Researcher: This site on the ribonuclease VapC from Micrococcales mixes greasy side chains with acidic ones and exposed backbone. How does a nanobody cover the first while satisfying the rest?

The target: MDYPVILLDTNVLIAPPAVWPAGAVLGSSIISLAELQHGIRSSASEEIRRNRVHRLAVWRELMDWILFDEHAAESYGELAARVKRLRPQHARSKDIMIAAQAHSLGIPLMTRNARDFEWVEDVVEILEAGD

The starting nanobody: DVQLVESGGGLVHPGGSLRLSCAASGRTSSVHTMGWFRQAPGKDREFVAAILWQLGKTYYADSVQGRFTISRDNDKNSVYLQMNSLKPEDTAVYYCAARRQLSFSSRPEDVDYWGRGTQVTVSS

A model of the two together, with the target as the first chain:
Amino acid sequence: MDYPVILLDTNVLIAPPAVWPAGAVLGSSIISLAELQHGIRSSASEEIRRNRVHRLAVWRELMDWILFDEHAAESYGELAARVKRLRPQHARSKDIMIAAQAHSLGIPLMTRNARDFEWVEDVVEILEAGD
Amino acid sequence: DVQLVESGGGLVHPGGSLRLSCAASGRTSSVHTMGWFRQAPGKDREFVAAILWQLGKTYYADSVQGRFTISRDNDKNSVYLQMNSLKPEDTAVYYCAARRQLSFSSRPEDVDYWGRGTQVTVSS
């Protein structure tokens, strides 16, 4: 029996769904860790900062952060060139990097905004997070 | 384009320990899951242990849970199987296995690359 790994987009880490796909193993990106750390330091209030620190601590107990390795870099080159050709205004560099990780690993990417990844849905399985 | 070479097999008395090693070479950046299967004489190849490379998550067959430990060494592109409290029923050829997918599967048909195997014999 396969137990698939699902790569989580940053917006899923910020707002996790109540229900996860059965049997799924959750993975998260080092790029998302960078975004969460930035969010902590950019918090509008101490109350928000403490909540974000607590939430990140919970995630750190549950999973390792997938590094952006040479294989992901090869996928990034392919996907970034595709974005430049097809959808130059649609995807940010961080989205392309996370998609490249999913592509290089052959795993689906879960996000709260599937439109951000329309440009790769033929080569990366995109799962939309529920509520 | 990926070669797997096992070592560390041998003869050991019941209750003893062995450590198997598997070194991967070639296009190892495409390997995302590594593990071990074993085959006793006259039996099918059966799952022993696996590790999801990028996550470090491990899986074990029920028959070895608590006795065997799989681990990895990123610098050497190697996985290890520490086998403790060995029993005669652990006697088998142990095969290193690798998959291009980052997912767990206990089925031999889902393996992309196999090693040549190393004999482990647990006998009085």
């Amino acid at each position: 029996m396969d137990y698939p790994v699902i790569l989580l987009d940053t917006n899923v880490l910020i707002a996790p769904p109540a229900v996860w796909p059965a049997g799924a193993v959750l993975g998260s990106s080092i790029i998302s860790l960078a975004e969460l750390q930035h969010g902590i330091r950019s918090s509008a209030s101490e109350e928000i900062r403490r909540n974000r620190v607590h939430r990140l601590a919970v995630w750190r107990e549950l999973m390792d952060w997938i590094l952006f390795d040479e294989h992901a870099a090869e996928s990034y080159g392919e996907l970034a060139a595709r974005v430049k050709r097809l959808r130059p205004q649609h995807a940010r560099s961080k989205d392309i990097m996370i998609a490249a990780q999913a592509h290089s690993l052959g795993i689906p990417l879960m996000t709260r905004n599937a439109r951000d990844f329309e440009w790769v849905e033929d080569v990366v399985e995109i799962l939309e997070a529920g509520d | 384009d990926v070669q797997l070479v096992e070592s560390g097999g041998g003869l050991v008395h019941p209750g003893g320990s062995l450590r198997l090693s598997c070194a991967a070479s070639g296009r190892t950046s495409s390997v995302h899951t590594m593990g071990w299967f074993r085959q006793a004489p006259g039996k099918d190849r059966e799952f022993v242990a696996a590790i999801l490379w990028q996550l470090g998550k491990t899986y074990y067959a029920d028959s070895v849970q608590g006795r065997f430990t799989i681990s990895r060494d990123n610098d050497k592109n190697s996985v290890y199987l520490q086998m403790n409290s060995l029993k005669p029923e652990d006697t088998a050829v142990y095969y290193c296995a690798a998959r291009r997918q980052l997912s767990f599967s206990s089925r031999p048909e889902d393996v992309d690359y196999w090693g040549r195997g190393t004999q482990v014999t647990v006998s009085s």

Modeller: Every structure and outcome here comes from prediction, and none from an assay. Numbering is sequential along each chain, with no antibody scheme. At the start, CDR1 hydrogen-bonds to the target's His71 and Ser104, CDR2 covers its Val5, Val25 and Ile66, and CDR3 meets its Tyr3, Val5, Leu105 and Ile107. Each variant is built on the best design so far, the reference.

Researcher: After L52P, does the nanobody bind more or less avidly?

Modeller: Less avidly, the prediction says. Leu52 in CDR2 only grazes the target's Val5, yet with proline the complex cannot be placed reliably. Proline restricts the backbone and may distort the loop.

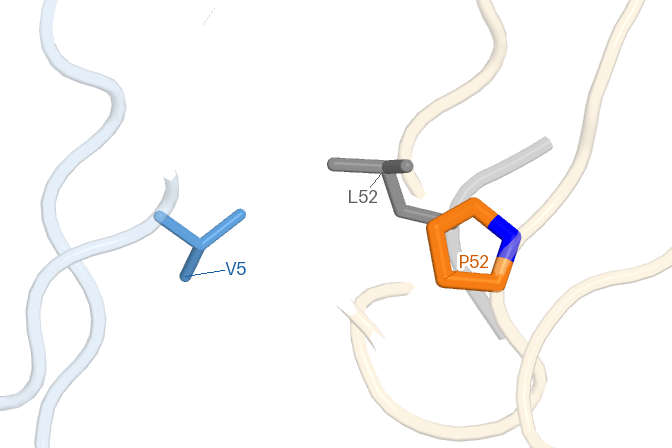
L52P beside the target's Val5, with the old side chain gray, the new one orange and target residues blue. The close-ups each come from a single predicted structure, whose polar contacts are dashed; the text counts only contacts that most of the models share.

Researcher: Is S106T harmful or helpful?

Modeller: Very helpful, as modelled, and it becomes the reference. Ser106 in CDR3 has no consistent partner, and threonine just brushes the target's Met1. The gains lie in CDR1, where Arg27 forms a salt bridge with the target's Glu74, and His32 rests against and hydrogen-bonds to the target's His71. Threonine's own contact does not explain this distant effect.

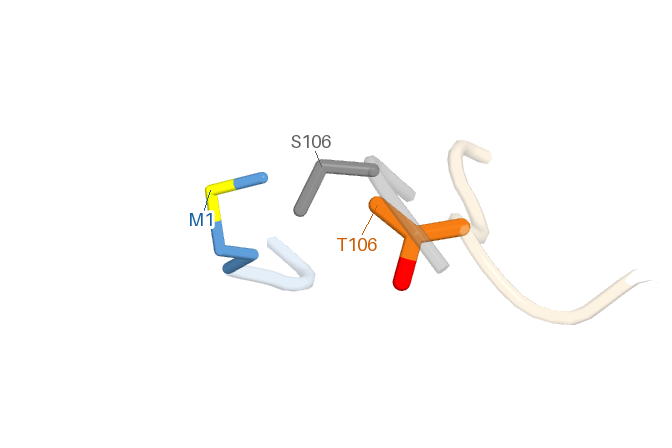
S106T with the target's Met1.

Researcher: Is L55P+F104Y worse at binding than the reference?

Modeller: Yes, it is predicted to be far worse. Leu55 in CDR2 lies against the target's Ile66, while Phe104 in CDR3 skims the target's Met1 and Asp2. The variant has no dependable binding mode. Proline may bend CDR2, or tyrosine's hydroxyl may fit poorly; the two cannot be separated.

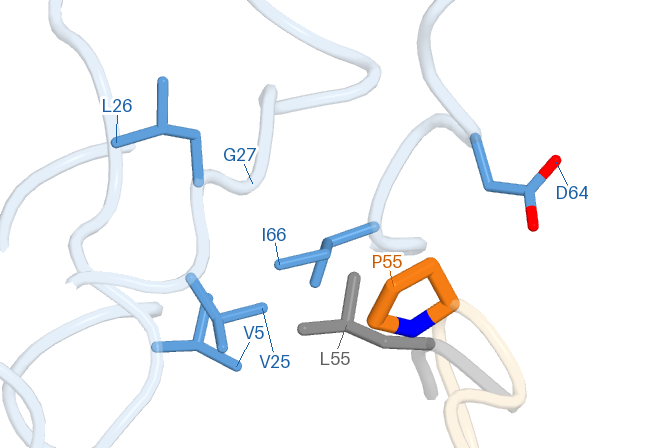
L55P among target residues including Val5, Val25 and Ile66.

Researcher: Is F104S tolerated without loss of affinity?

Modeller: No, much of the predicted affinity is lost, and the docking becomes uncertain. The phenyl ring may support CDR3 in this design, but its light contact with the target's Met1 and Asp2 hardly explains the drop.

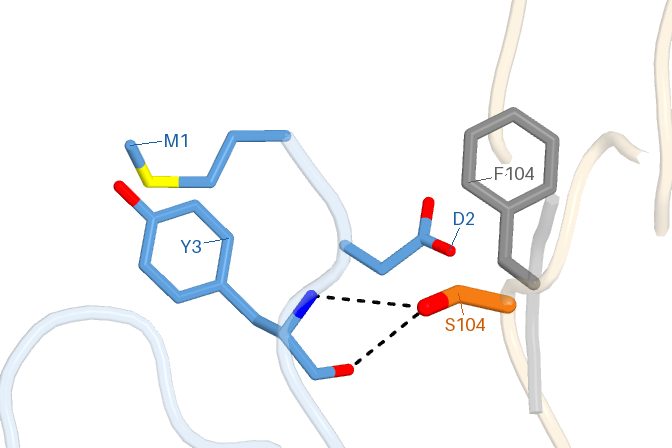
F104S near the target's Met1, Asp2 and Tyr3.

Researcher: If the nanobody carried H32G, would binding get stronger?

Modeller: No, it is expected to weaken sharply. His32 hydrogen-bonds to the target's His71 and Ser104 backbone, and presses against its His71 and Leu105. Glycine has no side chain for either job, and no clear complex emerges.

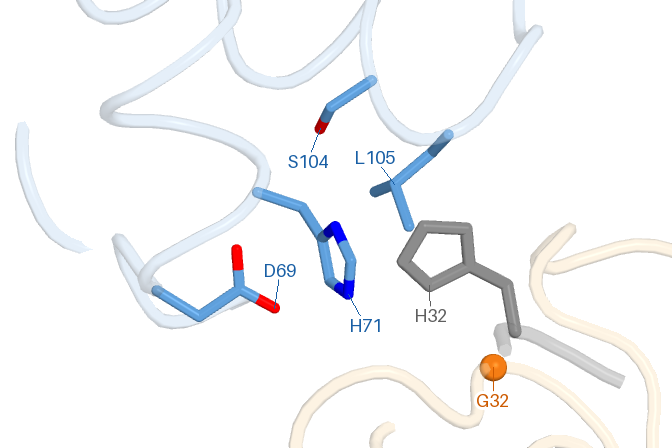
H32G facing the target's His71, Ser104 and Leu105.

Researcher: Does Q54R+F104D bind more or less avidly?

Modeller: Far less avidly in the model, which finds no reliable placement. Gln54 in CDR2 lies on the target's Ile66 and Leu105, where arginine may be awkward. Replacing Phe104 with aspartate could bring repulsion from the target's Asp2. Either or both may be responsible.

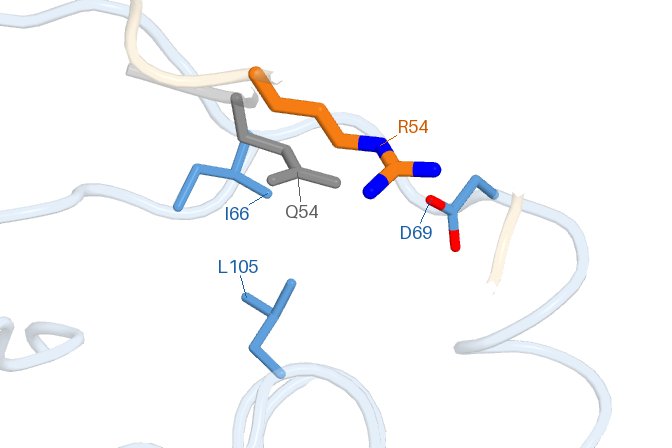
Q54R laid onto the earlier design's pose, with the target's Ile66, Asp69 and Leu105.

Researcher: Does S30G+S103R help or harm?

Modeller: It harms predicted binding. In CDR3, Ser103 has no regular partner, whereas arginine pairs with the target's Asp2 and touches its Pro4. In CDR1, however, glycine gives up most of Ser30's contact with the target's His71, and Arg27 loses its bridge to the target's Glu74. A new salt bridge need not mean a net gain.

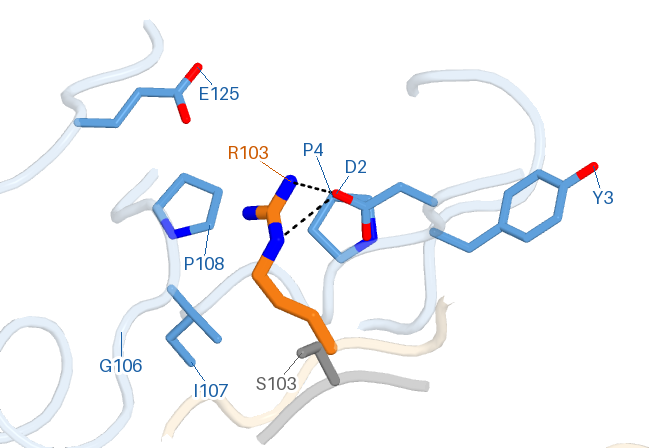
S103R with nearby target residues, including Asp2 and Pro4.

Researcher: Is H32V a worse binder than the reference?

Modeller: Yes, much worse by prediction, with no settled binding mode. Valine is hydrophobic, but it cannot make histidine's hydrogen bonds to the target's His71 and Ser104, which probably matters.

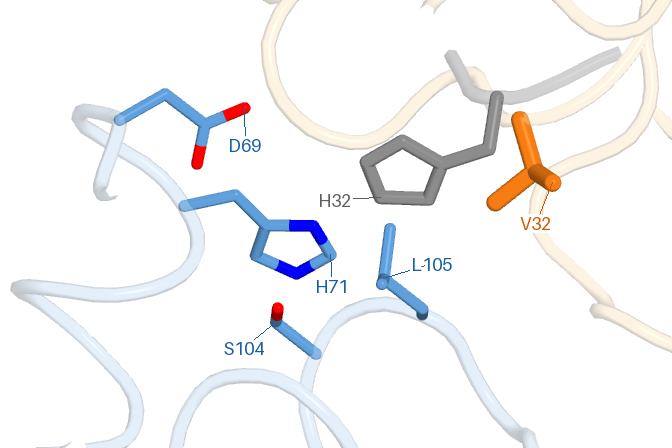
H32V laid onto the earlier design's pose, with the target's His71, Ser104 and Leu105.

Researcher: Can the nanobody take Q101E without losing affinity?

Modeller: No, computed affinity falls steeply and the complex becomes ill defined. Gln101 in CDR3 sits at the edge of the target's Leu105 and Gly106. Glutamate has nearly the same shape, so its negative charge, or the missing hydrogen-bond donor, is the likely cause.

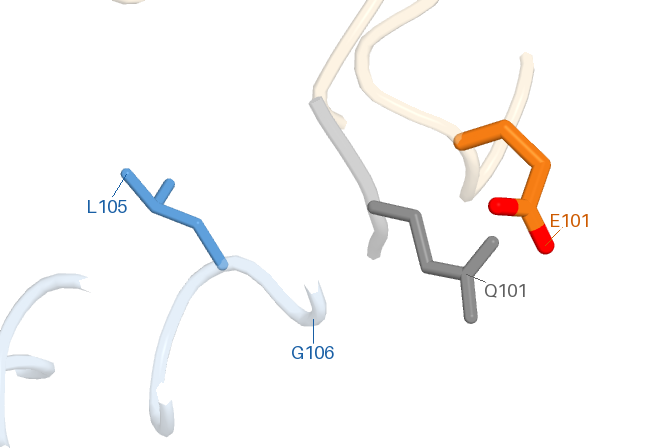
Q101E beside the target's Leu105 and Gly106.

Researcher: Would H32L+K57R strengthen binding?

Modeller: No, modelled binding weakens greatly. Leu32 keeps contact with the target's Leu105 but lacks histidine's hydrogen bonds. In CDR2, Lys57's contact with the target's Val25 gives way to an arginine salt bridge with its Asp64. Despite small gains elsewhere, Arg27 loses its bridge and the nanobody's Leu102 loses its backbone bond to the target's Leu105. The other His32 variants make H32L the suspect, though it is not isolated.

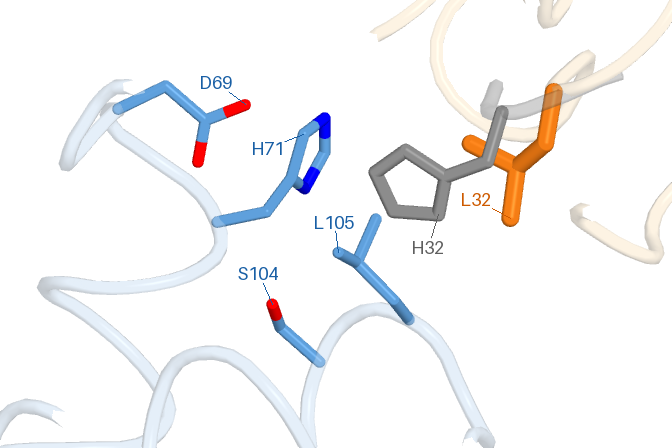
H32L facing the target's His71, Ser104 and Leu105.

Researcher: After Q54E+F104I, is binding more or less avid?

Modeller: More avid, by prediction, and both mutations join the reference. Glu54 keeps glutamine's contacts with the target's Ile66 and Leu105, despite the like charge of its Asp69 nearby. Ile104 settles against the target's Tyr3, where phenylalanine only skimmed Met1 and Asp2, and the nanobody's Leu52 now sits firmly on the target's Val5. Closer hydrophobic packing may contribute, but this variant cannot divide the credit.

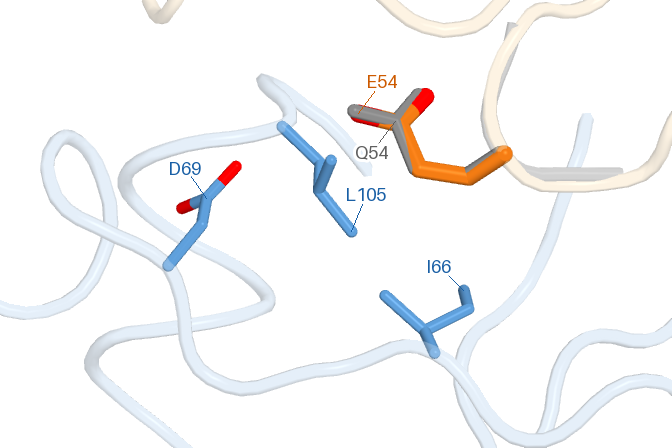
Q54E with the target's Ile66, Asp69 and Leu105.

Researcher: Is S29R helpful or harmful?

Modeller: Very harmful, as computed. Ser29 in CDR1 lightly touches the target's Asp69 and His71. Arginine lies against that histidine and hydrogen-bonds to it, but the nanobody's His32 loses both hydrogen bonds and Arg27 its salt bridge. The long side chain seems to displace more valuable contacts than it brings.

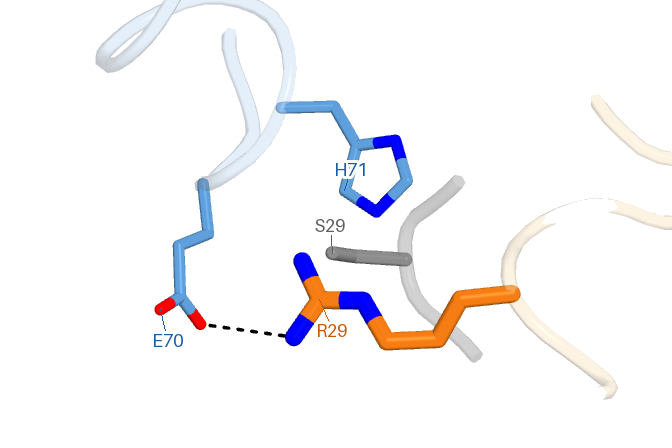
S29R near the target's Glu70 and His71.

Researcher: Does I104S bind worse than the reference?

Modeller: No, it is predicted to be about equivalent, and Ile104 stays. Serine trades packing against the target's Tyr3 for a hydrogen bond to that residue's backbone. The earlier Ser104 variant, which fares so badly, differs from this one only in having Gln54. That suggests Glu54 helps, although its contacts do not show why.

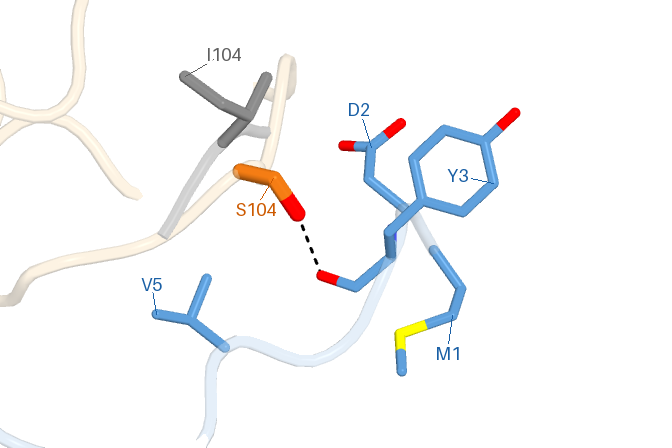
I104S with the target's Met1, Asp2, Tyr3 and Val5.

Researcher: Is R27I+S105Y tolerated?

Modeller: No, the predicted loss of affinity is large. Isoleucine cannot replace Arg27's bridge to the target's Glu74, and Tyr105 in CDR3, like the serine before it, hardly reaches the target's Met1. The nanobody shifts, pairing its Arg99 with the target's Asp2, while His32 loses its hydrogen bonds and its contact with the target's Leu105. Either mutation could drive the movement.

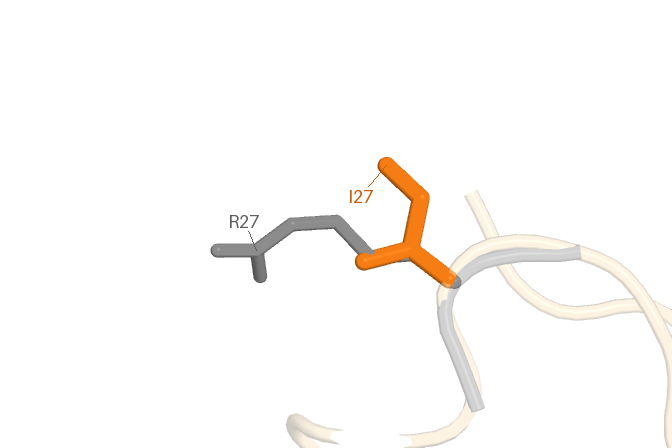
R27I with the old binder laid onto the new pose and no target residue close enough to draw.

Researcher: With I104G+T106M, would binding get stronger?

Modeller: No, it is expected to become much weaker, with no trustworthy docking. Glycine removes Ile104's packing against the target's Tyr3 and may loosen CDR3. Methionine replaces the helpful Thr106, near the target's Met1 and Asp2. Their separate effects are unknown.

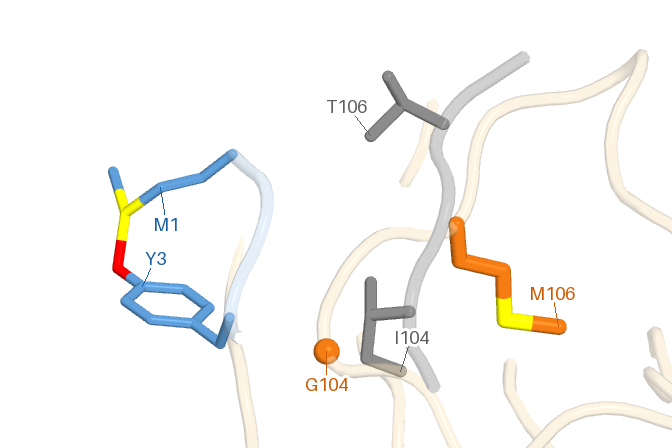
I104G+T106M beside the target's Met1 and Tyr3.

Researcher: Does S103G make binding more or less avid?

Modeller: Less avid, according to the model. Serine and glycine both just brush the target's Tyr3 and Val5. Some contacts appear elsewhere, but the nanobody's Glu54, Lys57 and Leu102 lose hold of the target's Ile66, Val25 and Ile107, respectively. A more flexible CDR3 may seat the whole interface less well.

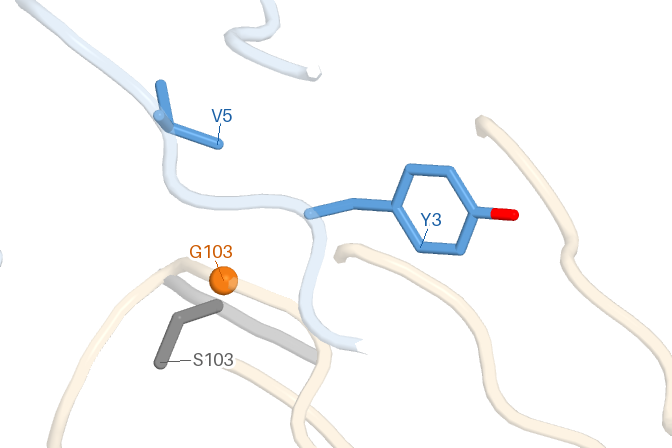
S103G near the target's Tyr3 and Val5.

Researcher: Does H32K harm or help?

Modeller: It does great harm to predicted binding, leaving the placement uncertain. Lysine can donate hydrogen bonds, but its flexible, charged chain probably cannot match the way a compact ring fits among the target's His71, Ser104 and Leu105.

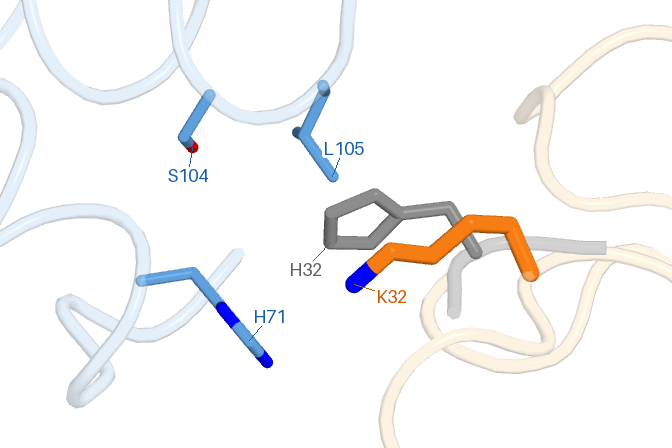
H32K facing the target's His71, Ser104 and Leu105.

Researcher: Is Q101R worse at binding than the reference?

Modeller: No, it is predicted to be better, and it is kept. Where glutamine only skirts the target's Leu105 and Gly106, arginine rests on that glycine and hydrogen-bonds to its backbone. Together with Q101E, this suggests that the spot suits a long hydrogen-bond donor.

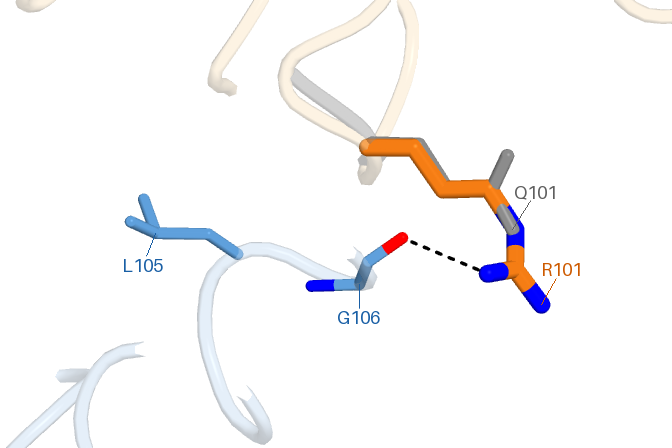
Q101R beside the target's Leu105 and Gly106.

Researcher: Which design is best overall?

Modeller: The one carrying Q54E+Q101R+F104I+S106T. Its predicted binding is far better than the start's, and its interface is modelled with confidence.

Its sequence: DVQLVESGGGLVHPGGSLRLSCAASGRTSSVHTMGWFRQAPGKDREFVAAILWELGKTYYADSVQGRFTISRDNDKNSVYLQMNSLKPEDTAVYYCAARRRLSISTRPEDVDYWGRGTQVTVSS

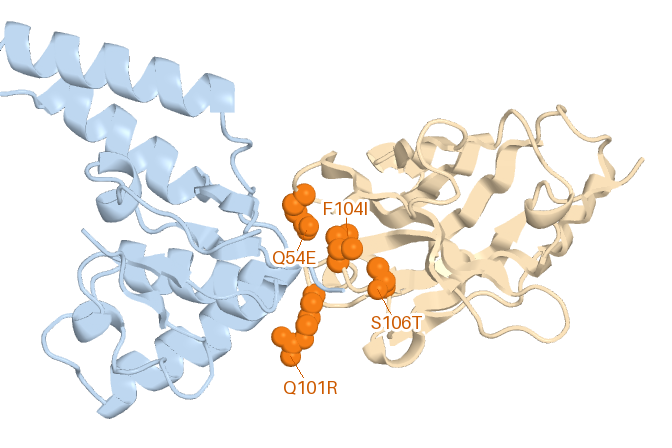
The final complex, with the target pale blue, the nanobody pale orange and side chains that differ from the start as orange spheres.

Researcher: What does this target want from a binder?

Modeller: The predictions favor hydrophobic cover held in place by polar contacts. In CDR1, they favor His32 against the target's His71, Ser104 and Leu105, and positive Arg27 opposite its Glu74. In CDR2, Leu52, Leu55 and Lys57 cover the target's Val5, Ile66 and Val25, with Glu54 alongside.

In CDR3, Leu102 supplies a greasy side chain for the target's Val5, Leu105 and Ile107, and Arg101 a donor for its Gly106 backbone. Ile104 and Thr106 make backbone hydrogen bonds to the target's Tyr3 and Met1 in the final model. With Glu54 present, position 104 accepts serine as well.

On the nanobody, the predictions argue against replacing His32, and against proline at 52, arginine at 29, glutamate at 101 and glycine at 103. Above all, they disfavor gaining a salt bridge or hydrogen bond at the expense of the contacts made by Arg27 and His32.